User: A tryptophan sits amid a run of hydrophobic strand residues in my target, a DUF4261 domain-containing protein from Bradyrhizobium. How does this 68-residue minibinder meet that site?

Target: MSGQSFAPFPDYPFTLWVDILPFRSEAKIGAVTMGLSAFAGREIEFETGKLPPSVMIDKVTGLAAYLVEHGAVVKDGDTFGGDEHERFTARYRASERFAGLPVLFCADAAS

Starting binder: MARRYPRRDLTLSPDPRGVPLLEIFYDEDDEIALARFALARGDPAEIVRRARERGYEVRPMLPFRLFR

Predicted starting complex, target first:
């Protein structure tokens, strides 16, 4: 199990453990998951020119949690988001940043 | 007492199917260096109670919607 030395609750059972690694990409920020593929078939790679970092991490977490619950149900081209026109597109890609890693590539939706 | 990160935030949001626990680690420049989440199964009220005893803040998870 990845990340087992990091446990918010000592001795509390967990069903899943996912790392989220931030990165910078030109004028954008991003994040990639590690440990999600067994549930979703792909890791999440997220990029945004709009969100502050903590909000981006919250969005990645929400999508990851959704995929853990429902499996690989997000299709190429689907959009997701929260309230008030916060929308992102999801695309199937082999990640250029991460050596061809199969990802669900998520980015800000067009206006 | 191994060094990790100068500052950590923790978010907990109850969910009937599991309780996502999100911890964010910041570097010395207050930029996010790593985040991790776990899905804890069990009684949500007990999970929240235990988290609060250990100093975690309980926050609502923001809405998530899959469109089409």
């Amino acid at each position: 199990m990845s990340g087992q030395s990091f446990a918010p609750f000592p001795d509390y059972p967990f069903t899943l453990w996912v790392d989220i690694l931030p990165f910078r990409s030109e004028a954008k920020i991003g994040a990639v998951t590690m440990g999600l593929s067994a549930f979703a078939g792909r890791e999440i790679e997220f990029e945004t020119g709009k969100l502050p970092p903590s909000v981006m991490i919250d969005k990645v977490t929400g999508l990851a949690a959704y995929l853990v619950e429902h499996g690989a149900v997000v299709k190429d081209g689907d959009t997701f988001g929260g309230d008030e026109h916060e929308r992102f597109t999801a695309r199937y890609r082999a990640s250029e940043r991460f050596a061809g890693l199969p990802v669900l590539f998520c980015a800000d939706a067009a206006s | 007492m191994a060094r990790r990160y100068p500052r950590r935030d923790l978010t907990l949001s109850p969910d009937p199917r599991g309780v996502p626990l999100l911890e964010i680690f910041y570097d010395e420049d207050d930029e996010i260096a790593l985040a991790r989440f776990a899905l804890a199964r069990g009684d949500p009220a007990e999970i929240v109670r235990r988290a609060r005893e250990r100093g975690y803040e309980v926050r609502p998870m923001l809405p998530f919607r899959l469109f089409r």

Advisor: The binder's third strand pairs with the target strand carrying that tryptophan, Trp17. Its second strand lies against a target helix, and its tail reaches target Tyr66 and Phe80. All structures and effects described here come from computational prediction, not measurement. Each design modifies the template, meaning the best design so far.

User: What does Leu22 to Ser do in the binder's second strand?

Advisor: Predicted affinity is far lower. Leucine rests against target Ile57 and Thr61, whereas the serine design cannot be placed reliably. A small polar group probably covers this helix poorly.

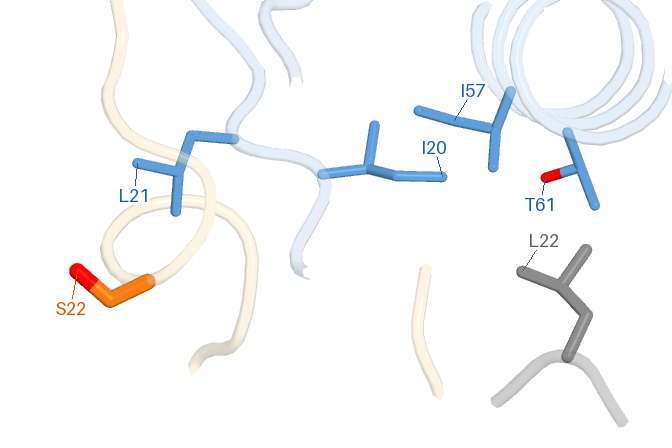
Leu22 to Ser overlaid on the template's pose, with the old side chain gray, the new one orange, and target residues including Ile57 and Thr61 blue. In every panel, a dashed line is a polar contact in that particular model; the text counts only contacts that most of the models share.

User: And Phe37 to Gln, in the third strand?

Advisor: It is strongly disfavored by the calculation. The ring nestles among target Leu16, Val18, Thr61 and Ala64, a largely nonpolar pocket that an amide presumably suits poorly. No dependable binding arrangement emerges.

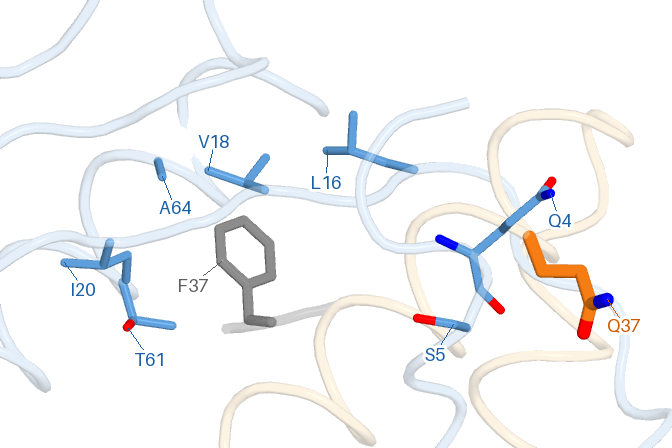
Phe37 to Gln overlaid on the template's pose, with target Leu16, Val18, Thr61 and Ala64.

User: What about Pro14 to Glu, Pro20 to Val and Glu57 to Asp?

Advisor: Predicted affinity is essentially unchanged, so the template stays. None of these strand positions originally holds a stable target contact. Val20 now grazes target Ala65, and binder Arg17 gains contact with target Val68.

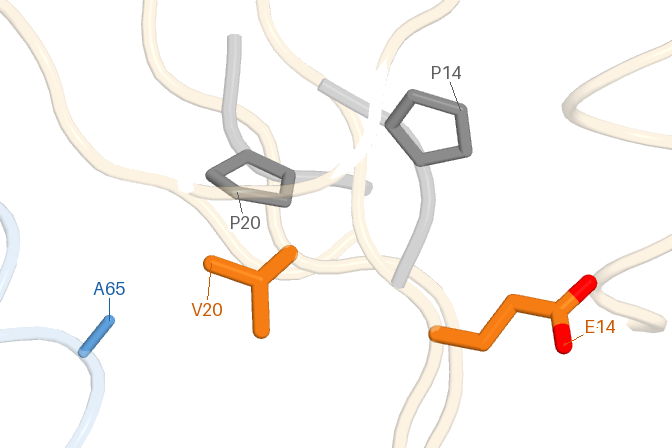
Pro20 to Val and Pro14 to Glu, with target Ala65.

User: How do Ala38 to Glu, Arg41 to Gln and Phe64 to His fare?

Advisor: The design underperforms in silico. In the template, Ala38 meets target Phe14 and Trp17, Arg41 touches target Thr15, and Phe64 lies against target Tyr66 and Phe80. The new design's placement is uncertain, and no single substitution can be blamed.

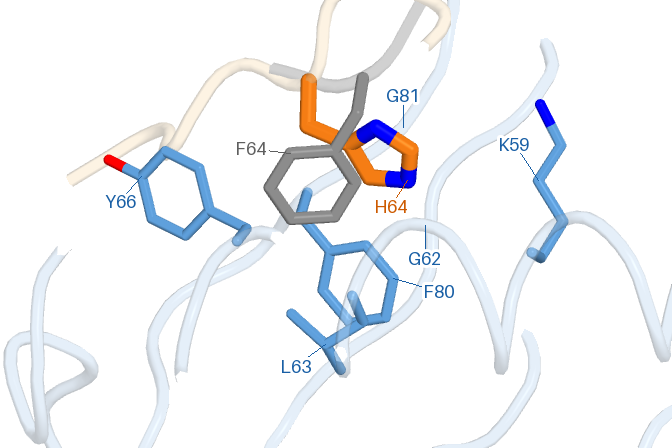
Phe64 to His, with target Gly62, Leu63, Tyr66 and Phe80.

User: Leu62 to Asp, in the tail?

Advisor: It is computed to be neutral and is not kept. Leucine's contact with target Asp58 disappears, which suggests this side chain contributes little.

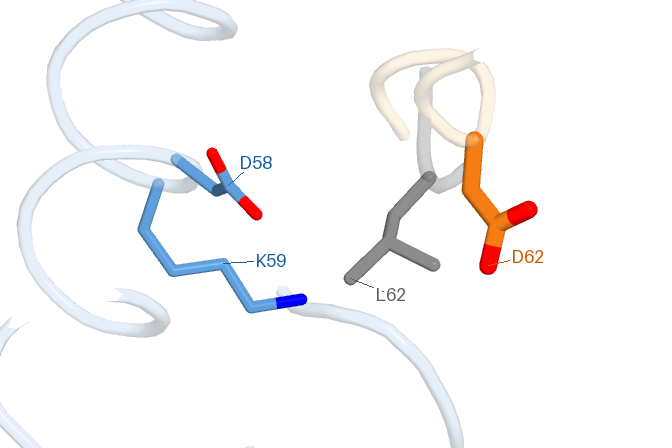
Leu62 to Asp, with target Asp58 and Lys59.

User: What happens with Ala35 to Leu, in the third strand?

Advisor: Predicted affinity is much lower. Alanine makes a backbone hydrogen bond with target Ile20 and fits against both it and target Ile57. Leucine leaves no credible docked arrangement, probably because it crowds the paired strands.

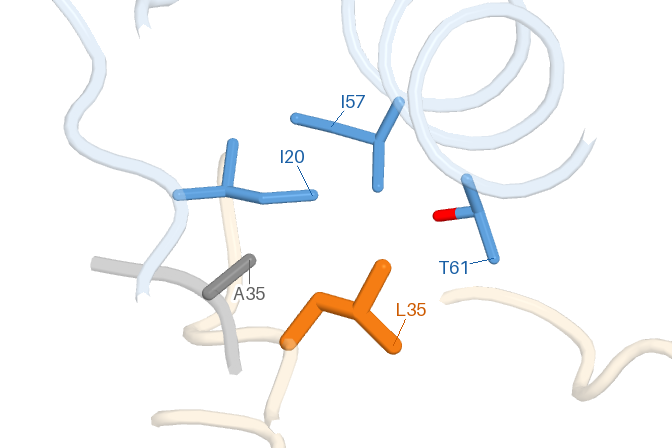
Ala35 to Leu, with target Ile20, Ile57 and Thr61.

User: And Thr11 to Val, in the first strand?

Advisor: This design greatly outperforms the template in silico and replaces it. Threonine has no lasting target contact, and valine only brushes target Asp58. Elsewhere, binder Pro20, Arg36 and Met61 gain contacts while others fade. Valine's preference for strands may help, but its contacts do not explain so large an effect.

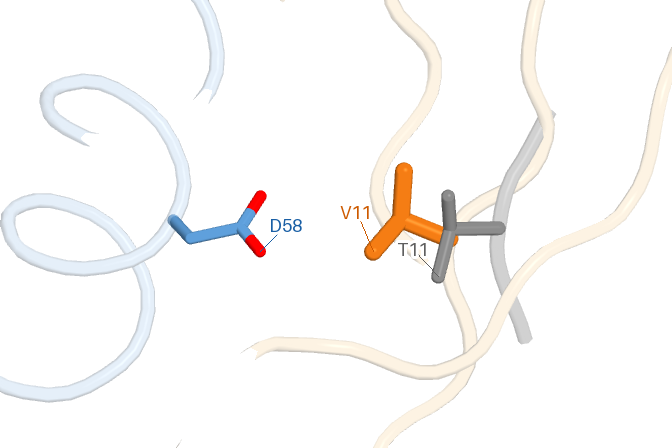
Thr11 to Val, with target Asp58.

User: What of Ala51 to Val, Arg54 to Tyr and Phe64 to Gln?

Advisor: Together they are computed to be highly unfavorable. In the binder's helix, position 51 still touches target Phe9, while 54 trades a hydrogen bond to target Pro8's backbone for nonpolar contacts. Gln64 keeps target Phe80 but loses Gly62, Leu63 and Tyr66, a plausible cost that this design does not isolate.

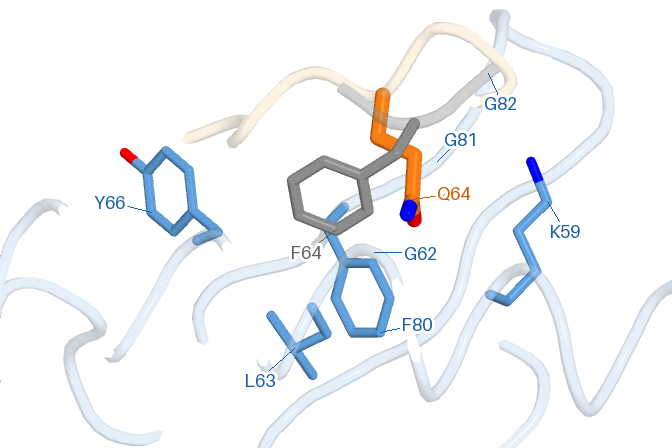
Phe64 to Gln, with target Lys59, Tyr66, Phe80 and Gly81.

User: Arg17 to Asn with Ala51 to Leu?

Advisor: The pair is heavily disfavored by the calculation. Loop position 17 loses its salt bridge to target Glu69, and position 51 shifts from target Phe9 to Pro8. Either lost charge or added bulk could be responsible.

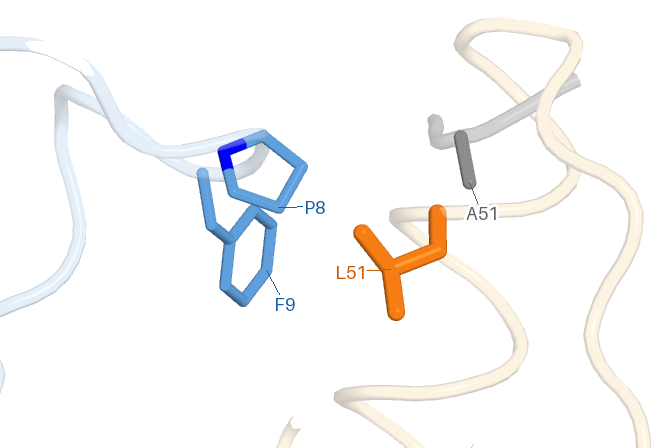
Ala51 to Leu, with target Pro8 and Phe9.

User: How does Phe37 to Ile do?

Advisor: It underperforms badly in silico. Isoleucine preserves the backbone bond to target Val18 and contact with Ile20 and Thr61, but no longer reaches target Ala64. Hydrophobicity alone seems insufficient without the ring's length and shape.

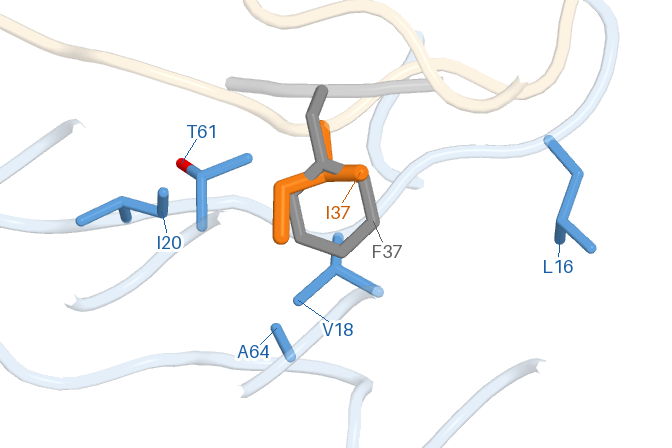
Phe37 to Ile, with target Val18, Ile20, Thr61 and Ala64.

User: What about Leu66 to Tyr and Phe67 to Arg, in the tail?

Advisor: Predicted affinity is higher, and both enter the template. Binder Tyr66 retains leucine's contacts with target Tyr66 and Val74, adds target Phe80 and hydrogen-bonds to target Asp78, as suits a ring with a polar tip. Arg67 exchanges phenylalanine's packing and backbone pairing for hydrogen bonds with target Gly82 and Arg87, despite the latter's like charge. Either substitution could account for the gain.

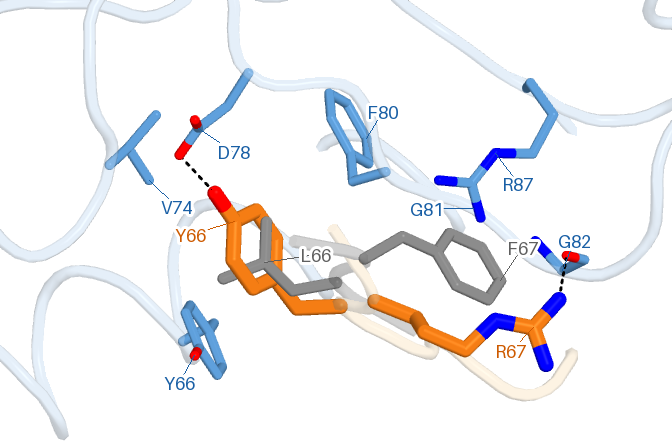
Phe67 to Arg and Leu66 to Tyr, with target Tyr66, Asp78, Phe80, Gly82 and Arg87.

User: And Pro20 to Val, Leu21 to Val and Leu62 to Ala?

Advisor: This design is favored by the calculation and becomes the template. Val20 touches target Thr61 and Ala65 more lightly than proline, Val21 keeps target Tyr12, and Ala62 keeps target Asp58 while losing Val55. Binder Leu39 gains a backbone bond with target Thr15, so strand pairing may improve, though the credit cannot be divided.

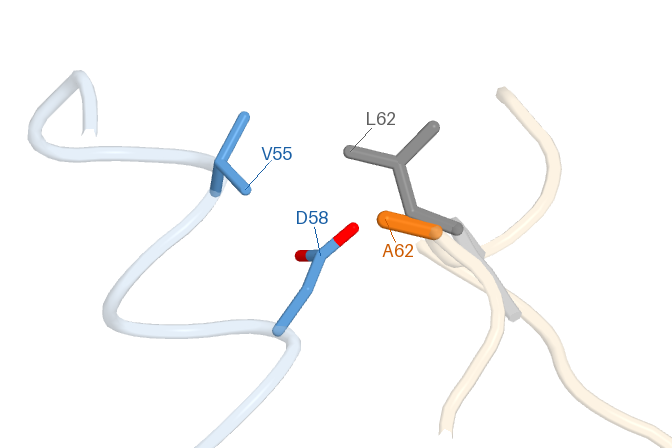
Leu62 to Ala, with target Val55 and Asp58.

User: Ile32 to Gln, Phe37 to Leu and Arg50 to Ile?

Advisor: Predicted affinity is sharply lower. Loop position 32 lets go of target Pro53 and Ser54, and Leu37 loses target Leu16, Ile20 and Thr61. Position 50 swaps a hydrogen bond to target Asp11 for contact with Tyr12. Any of these changes could matter.

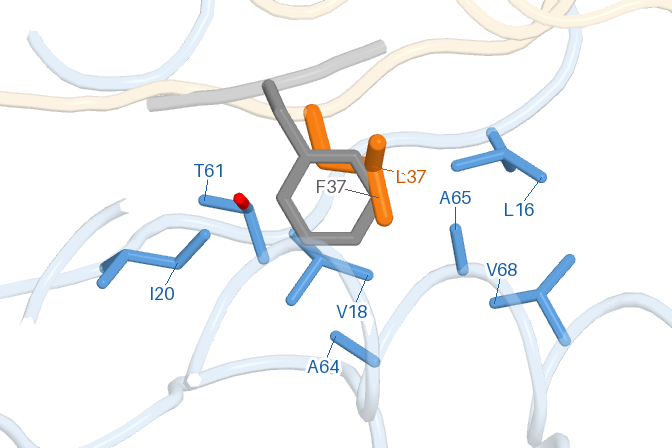
Phe37 to Leu, with target Leu16, Val18, Ile20, Thr61 and Ala64.

User: What does Leu39 to Phe do in the third strand?

Advisor: It performs about equally in silico, so leucine stays. The ring keeps the backbone bonds and contact with target Leu16, and reaches target Ala65 and Val68 without apparent benefit.

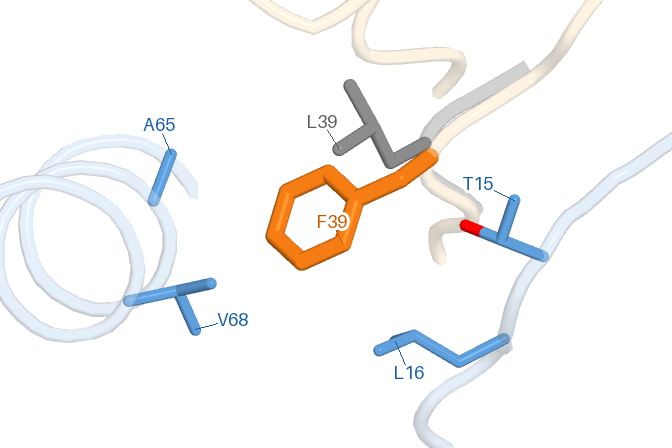
Leu39 to Phe, with target Thr15, Leu16, Ala65 and Val68.

User: And Arg50 to His, in the helix?

Advisor: It is computed to be very unfavorable. Histidine contacts target Phe9 and hydrogen-bonds to target Tyr12, but gives up arginine's bond to the backbone of target Asp11. Binder Leu39 also loses its backbone pairing with target Leu16. Arginine's reach and charge may suit this loop better.

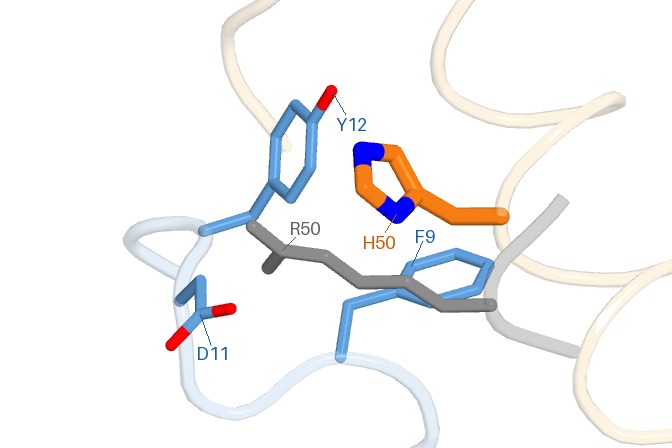
Arg50 to His, with target Phe9, Asp11 and Tyr12.

User: How about Leu39 to Tyr?

Advisor: Predicted affinity holds roughly level, and the template stands. Tyrosine adds contact with target Val68 and still touches Leu16, though the backbone bond to that residue is lost. The position appears to tolerate large rings.

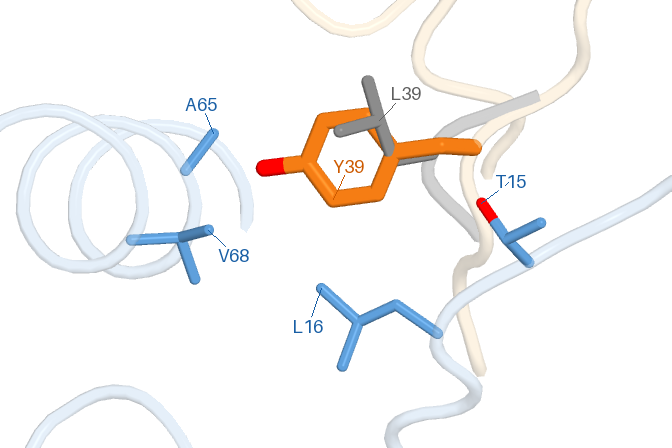
Leu39 to Tyr, with target Thr15, Leu16 and Val68.

User: What does Ala35 to Leu do on the current template?

Advisor: It is again strongly disfavored by the calculation. Alanine pairs with the backbone of target Ile20, while the leucine design finds no reliable placement, consistent with a lack of room.

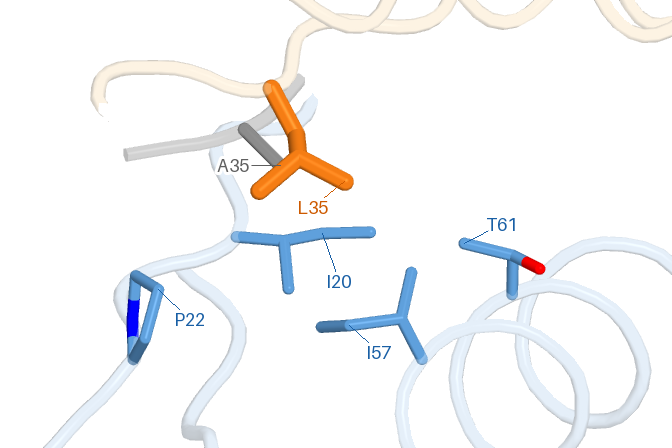
Ala35 to Leu, with target Ile20, Pro22, Ile57 and Thr61.

User: Glu23 to Phe with Phe37 to His?

Advisor: The design underperforms by a wide margin in silico. In the second strand, Phe23 replaces a hydrogen bond to target Tyr12 with packing against target Phe6, Pro8, Phe9 and Phe14. His37 stays paired with target Val18 but loses Leu16, Ile20, Thr61 and Ala64. A poorly filled pocket would fit the other results at 37, although Phe23 may contribute.

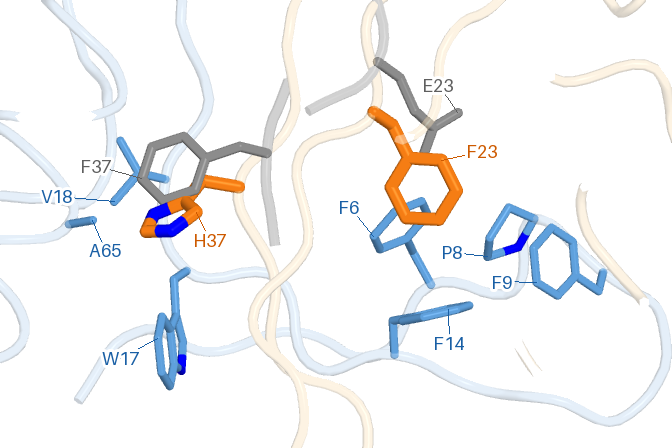
Phe37 to His and Glu23 to Phe, with target Phe6, Phe9, Phe14, Trp17 and Val18.

User: Which design comes out best overall?

Advisor: The one carrying Thr11 to Val, Pro20 to Val, Leu21 to Val, Leu62 to Ala, Leu66 to Tyr and Phe67 to Arg. Its predicted affinity is far higher than the starting binder's, and its interface is modelled with confidence.

Final binder: MARRYPRRDLVLSPDPRGVVVLEIFYDEDDEIALARFALARGDPAEIVRRARERGYEVRPMAPFRYRR

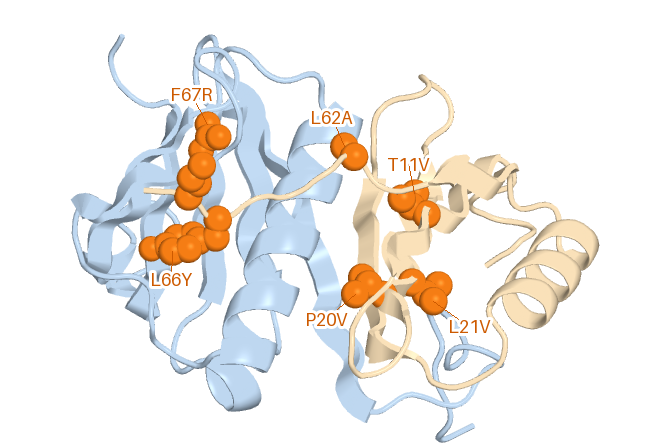
The final complex, with the target pale blue, the binder pale orange and side chains that differ from the start as orange spheres.

User: What does this target want from a binder?

Advisor: The predictions favor a binder strand paired along target Thr15 to Ile20, with a small residue at binder position 35 and phenylalanine at 37. Position 39 accepts leucine, phenylalanine or tyrosine. Around that strand, they favor binder Leu22 against the target helix, Arg50 reaching target Asp11, and Val11, whose role seems indirect.

In the tail they favor aromatic residues at binder positions 64 and 66, alongside Arg67, though that evidence comes only from combined substitutions, as it does for Val20, Val21 and Ala62. They argue against bulk at 35, a small polar residue at 22, histidine at 50, and polar or aliphatic replacements for the ring at 37.